User: What surface does this minibinder cover on its target, a bacterial hemerythrin HHE cation binding domain protein?

Target sequence: MKRHPSLVELSKEHHDGLILAQILKKDAPAYRDLPSDREGKRKYALQFYREDLVKHFYKEEKILLPFCSGISPELDKLFQRMLEEHKRLEKLFDKLKNESDYENAMHEIGKLLDDHIRMEERELFESVQKHLDEEKLSLLSQKLKG

Starting binder, 76 residues: MARRKTLRERFRDRLEREMRRLVRRSIRENGRPDVEAAARALRARVEAFLGPGAGPERKEFFLQDLEDVIAPLRPQ

Model: It covers a mostly helical face and an adjoining loop. Target L18, I19, L20 and I23 form a hydrophobic patch beside polar H15, D16 and Q22. The target loop carries Y31, R32, D33 and L34, and another helix presents charged D114, R118, E121 and R122. The structures here are computed, and every verdict on binding is a prediction drawn from them, with nothing measured.

User: What do the binder edits R58Q and D65E do together?

Model: They are expected to help, and this mutant becomes the working design, the basis for further edits and comparisons. In helix 3, binder R58 forms a salt bridge with target D114 but sits near the target's positive K25 and R118. Neutral Q58 rests against target L18 and D114 and hydrogen-bonds to the L18 backbone. Binder E65 loses the hydrogen bond that D65 makes to target H15. Less repulsion may explain the gain, but neither edit is tested alone.

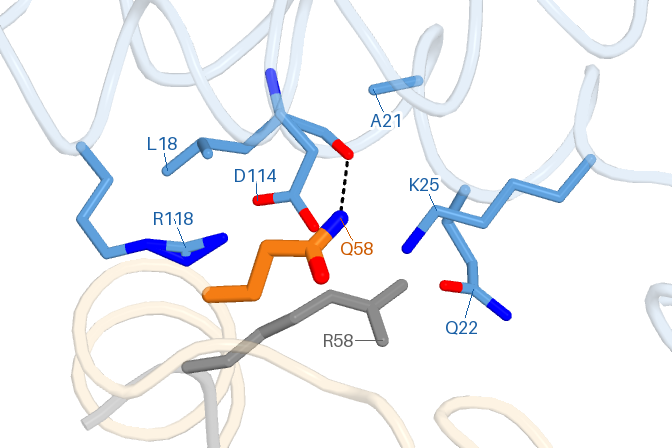
R58Q near target L18, K25, D114 and R118, with the old side chain gray, the new one orange and target residues blue. Only one of the repeated predictions is pictured each time, with dashes for its possible hydrogen bonds; the text counts only contacts that most of the models share.

User: How does L7I fare in helix 1?

Model: It comes out far behind the working design in the prediction. Binder L7 nestles against target I19, L20 and Y44, whereas the mutant has no reliable placement. Isoleucine is just as hydrophobic but branches nearer the backbone, suggesting that shape matters here.

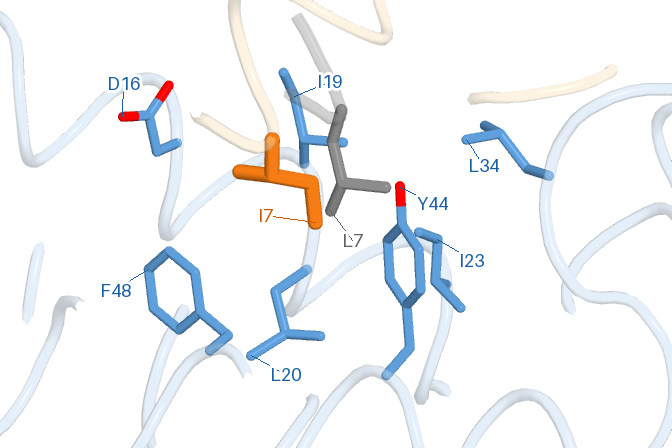
L7I with target I19, L20 and Y44.

User: And L7M?

Model: This mutant is predicted to bind much more weakly, and its position on the target is uncertain. Flexible, unbranched methionine may not reproduce leucine's fit against target I19, L20 and Y44. Leucine stays.

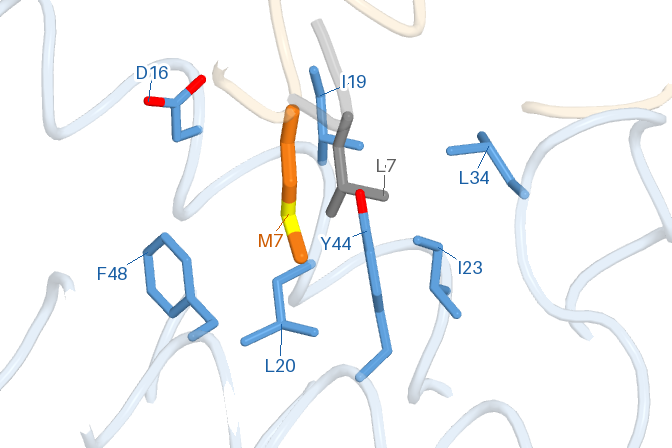
L7M beside target I19, L20 and Y44.

User: What about L7P with Q58E?

Model: The pair is expected to hurt badly, leaving no trustworthy bound arrangement. Proline could disturb helix 1 and remove leucine's hydrophobic contacts, while glutamate would put a negative charge beside the already negative target D114. Their effects cannot be separated.

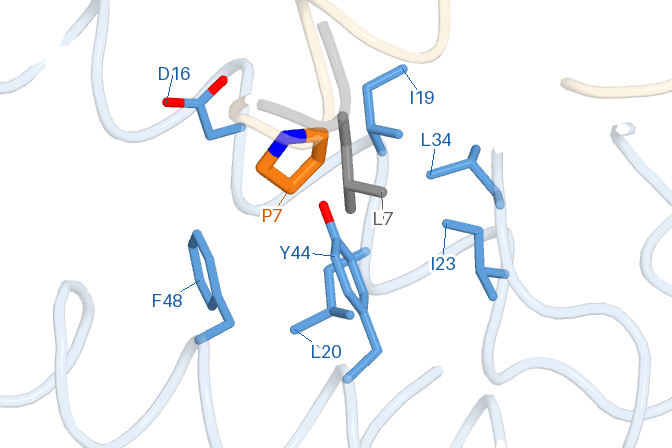
L7P among target I19, L20 and Y44.

User: What happens with E60P in helix 3?

Model: It is predicted to be harmful. Binder E60 forms a salt bridge with target R122, and proline makes no lasting contact. Binder R8 also loses its hold on target H15. The missing charge and proline's strain on a helix may both contribute.

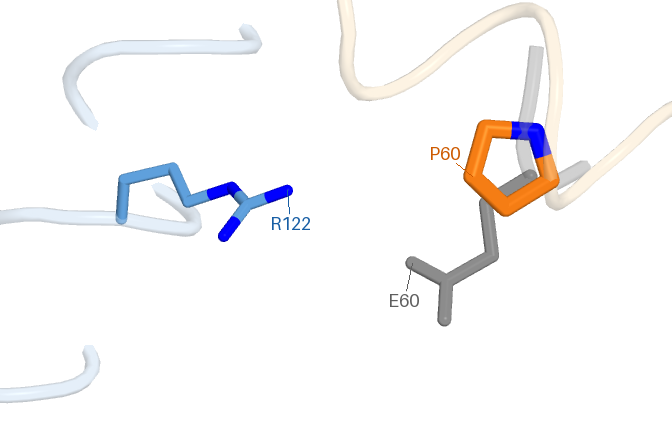
E60P with target R122.

User: What is the effect of combining F49Q and F61Y?

Model: Much weaker binding is predicted, with no dependable model of the complex. In helix 2, binder F49 lies against target Q22, I23 and Y31, while F61 in helix 3 covers target H15, L18 and I19. Glutamine removes one aromatic ring, and tyrosine adds a hydroxyl to the other. Both bring polar groups to partly hydrophobic surfaces, so either could be responsible.

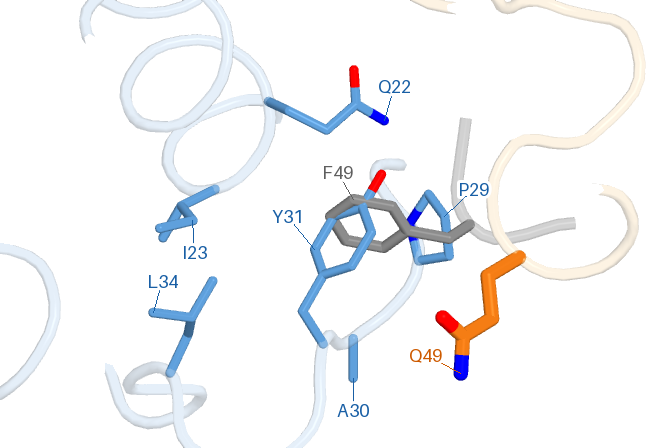
F49Q with target Q22, I23 and Y31.

User: How about L50F in helix 2?

Model: The mutant comes out behind in the prediction. Binder L50 has a backbone hydrogen bond with target Q22, while F50 only leans against that residue. Binder L7 gains contacts, but binder R8 leaves target H15 for the backbone of target K12, and binder R10 leaves target L34. The larger ring may indirectly unsettle how helix 1 sits.

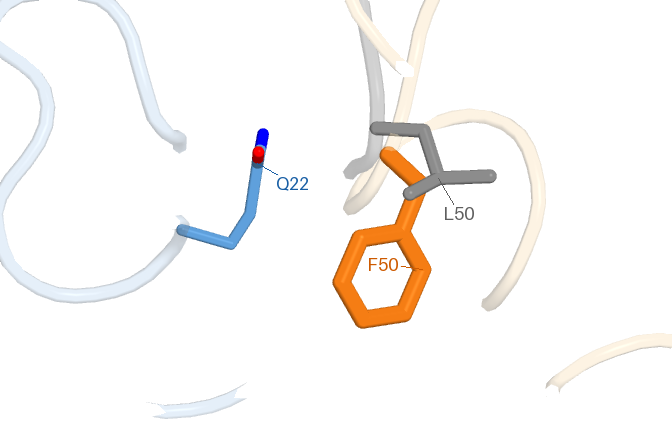
L50F beside target Q22.

User: What does R8K do in helix 1?

Model: This mutant is predicted to bind more tightly, so K8 joins Q58 and E65 in the working design. Like arginine, lysine is positive, lies against target H15, hydrogen-bonds to it and makes a backbone hydrogen bond with target D16. Both this position and binder F11 lose contact with target I19, so the contacts do not explain the gain.

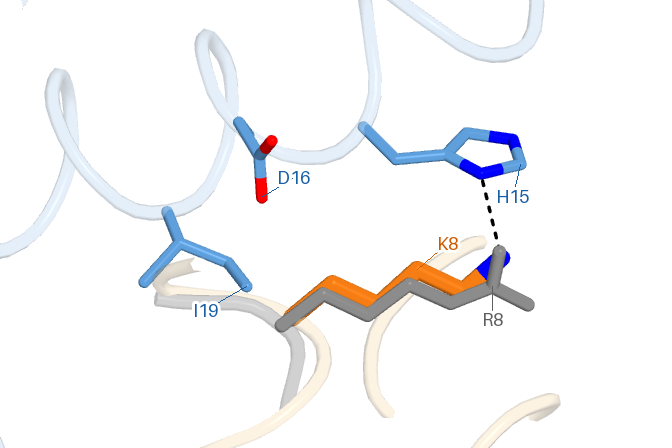
R8K with target H15, D16 and I19.

User: And Q58I with V69I?

Model: Together they are predicted to be very harmful, and the binder cannot be placed with any certainty. In the working design, Q58 hydrogen-bonds to target K25 and the backbone of target L18, which an isoleucine side chain cannot do. Binder V69 has no regular partner on the target. That makes position 58 the likelier cause, although an effect of V69I on the binder's own fold remains possible.

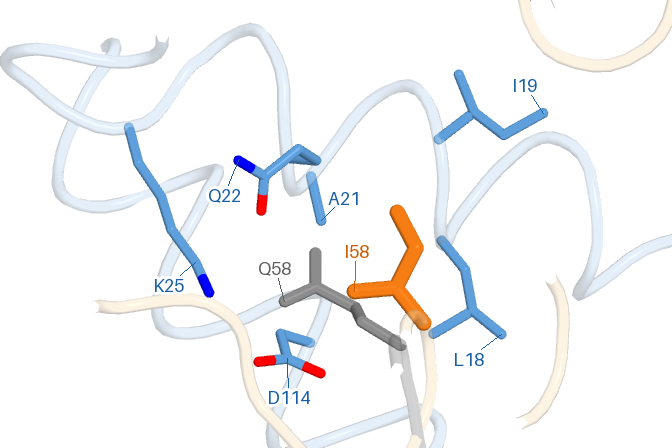
Q58I laid onto the earlier design's pose, near target L18, Q22, K25 and D114.

User: What follows from the charge reversal R17D in helix 1?

Model: It is expected to hurt. Binder R17 only grazes target D33 in the working design. D17 forms a salt bridge with target R32 but also sits close to the negative D33. The binder shifts, and its K8 trades hydrogen bonds with target H15 and D16 for a salt bridge to D16. With opposite charges side by side on the target loop, the new attraction may be outweighed by repulsion and the change in seating.

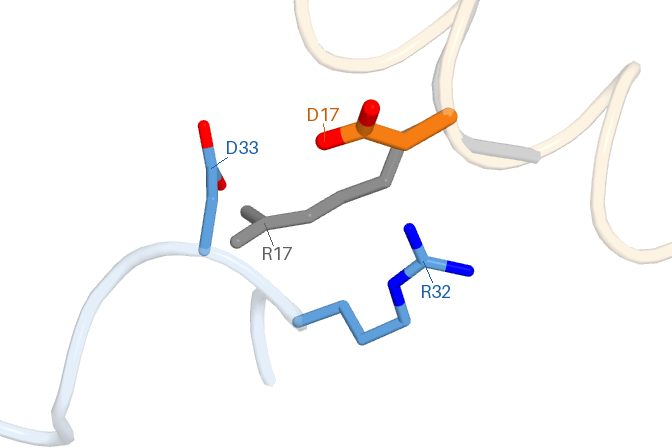
R17D with target R32 and D33, the old binder laid onto the new pose.

User: How does R14L, a turn away, compare?

Model: It falls far behind in the prediction. Binder R14 stretches along target Y31 and R32 and forms a salt bridge with target D33. Leucine keeps only the Y31 contact, the binder moves, and its K8 loses hydrogen bonds with target H15 and D16. Arginine's reach and salt bridge appear to be worth more than relief from the nearby positive charge of target R32.

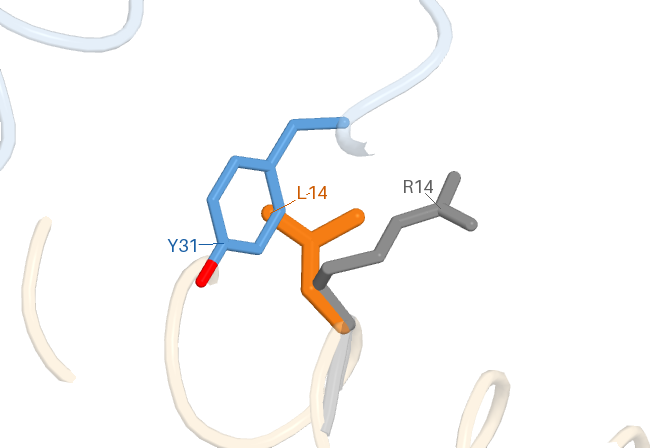
R14L beside target Y31, the old binder laid onto the new pose.

User: What about G55A, in the loop before helix 3?

Model: That mutant is predicted to bind far more weakly. Binder G55 makes a backbone hydrogen bond with target D114. Alanine touches target E121 instead, in a shifted complex that also lacks the hydrogen bond from binder K8 to target H15. Glycine allows backbone angles and close approaches that other residues resist, so even a methyl group may reshape this loop.

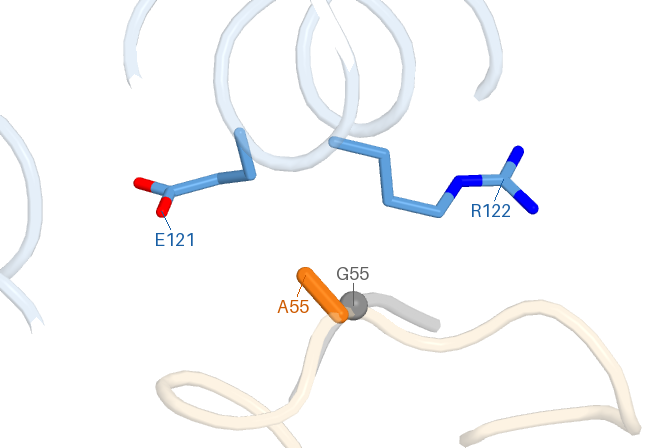
G55A with target E121 and R122, the old binder laid onto the new pose.

User: And the neighboring edit, P56V?

Model: It is predicted to be harmless, with no clear gain, so the working design keeps proline. At the start of helix 3, binder P56 rests on target R118, whereas valine just brushes target R122. The proline contact seems to contribute little.

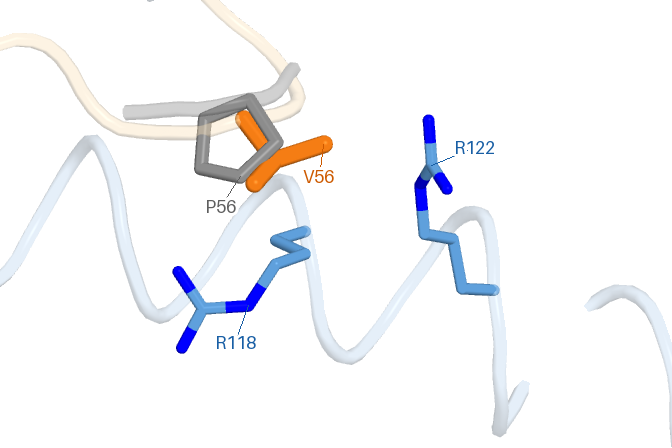
P56V with target R118 and R122.

User: What does A54S do in the loop?

Model: It comes out about level in the prediction and is not carried forward. Binder A54 makes only glancing contact with target Q22 and K25. Serine adds a hydrogen bond to Q22, while binder E57 stops resting on target E121. A new hydrogen bond may bring little when it merely replaces one with water.

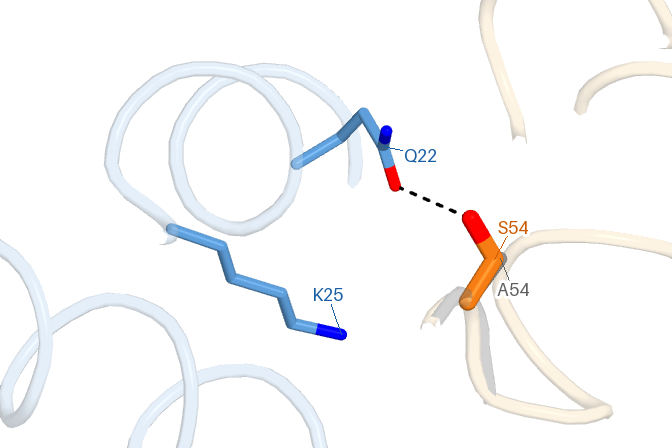
A54S near target Q22 and K25.

User: How does E57I in helix 3 turn out?

Model: It comes out ahead in the prediction, and I57 enters the working design. Binder E57 lies against target L18, R118 and E121, forming a salt bridge with target R122 but holding its negative charge close to that of E121. Isoleucine touches all four and reaches target I117 as well. Removing the repulsion and fitting a hydrophobic group against L18, I117 and the carbon stems of the charged residues probably outweighs the lost salt bridge.

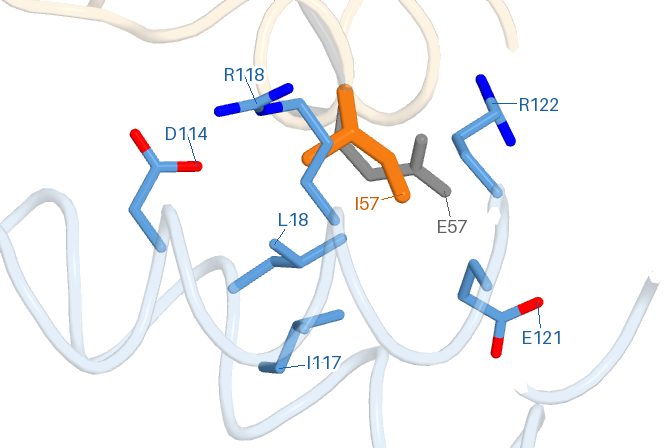
E57I among target L18, I117, R118, E121 and R122.

User: What happens with K59E in the same helix?

Model: Predicted binding is essentially unchanged, and lysine stays. Neither side chain keeps up a contact with the target, which probably explains why reversing the charge matters so little.

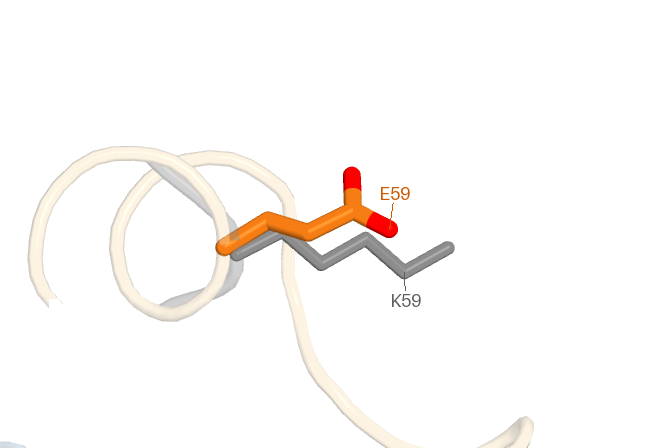
K59E, with no target residue close enough to be drawn.

User: What about L7P paired with F49L?

Model: The combination is expected to hurt severely, and no convincing bound structure emerges. Proline replaces the leucine that sits against target I19, L20 and Y44. Leucine at binder position 49 remains hydrophobic but lacks the flat ring that meets target Q22, I23 and Y31. Since L7P may be enough to cause the loss, this says little about F49L alone.

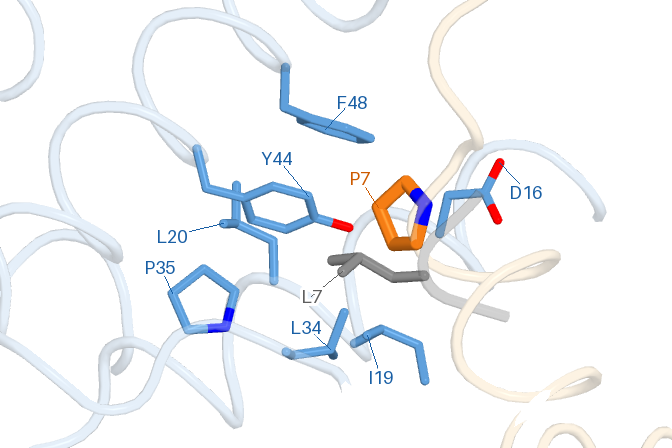
L7P near target I19, L20 and Y44.

User: And L15I with F49N?

Model: This mutant lands far behind in the prediction, with its placement unresolved. Binder L15 in helix 1 scarcely reaches target Y31, while F49 lies against target Q22, I23 and Y31. Exchanging that ring for small, polar asparagine is the likelier cause, but the two edits are not tested separately.

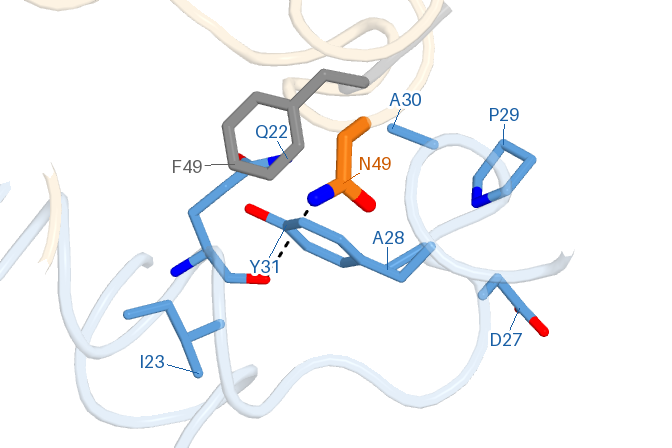
F49N with target Q22, I23 and Y31.

User: Which design is best overall?

Model: The working design carrying R8K, E57I, R58Q and D65E, which is predicted to bind much more tightly than the starting binder and has a confidently modelled interface.

Final sequence: MARRKTLKERFRDRLEREMRRLVRRSIRENGRPDVEAAARALRARVEAFLGPGAGPIQKEFFLQELEDVIAPLRPQ

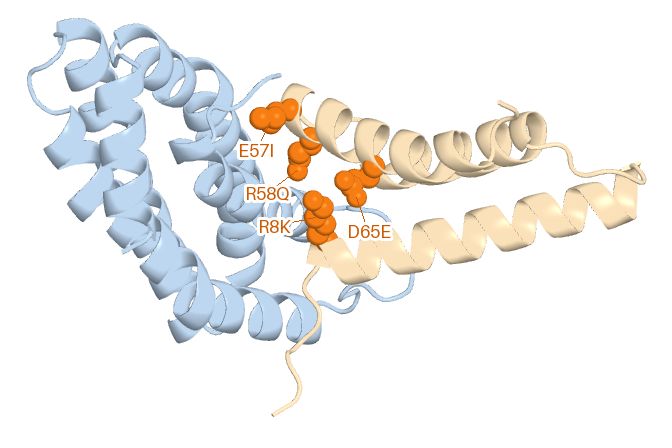
The whole final complex, with the target pale blue, the binder pale orange and the side chains that differ from the start as orange spheres.

User: So what does this target want from a binder?

Model: In helix 1, the predictions favor leucine at position 7 against target I19, L20 and Y44, where even isoleucine and methionine fare poorly. They prefer lysine to arginine at position 8, beside target H15, and favor keeping arginines at 14 and 17, facing target D33. Further along, they favor leucine over phenylalanine at 50 and glycine over alanine at 55. Binder F49 and F61 cover hydrophobic surface and look worth keeping, though the evidence comes only from paired edits.

In helix 3, the predictions favor hydrophobic isoleucine at 57, against target L18 and I117, and glutamate at 60, opposite target R122. Neutral, hydrogen-bonding glutamine seems to suit position 58, between target K25 and D114, though it is never changed alone. Binder positions 54, 56 and 59 tolerate the edits tried. The changes to avoid, by these predictions, are new prolines in the contacting helices, extra bulk at 50 or 55, and acidic side chains close to target D33 or E121.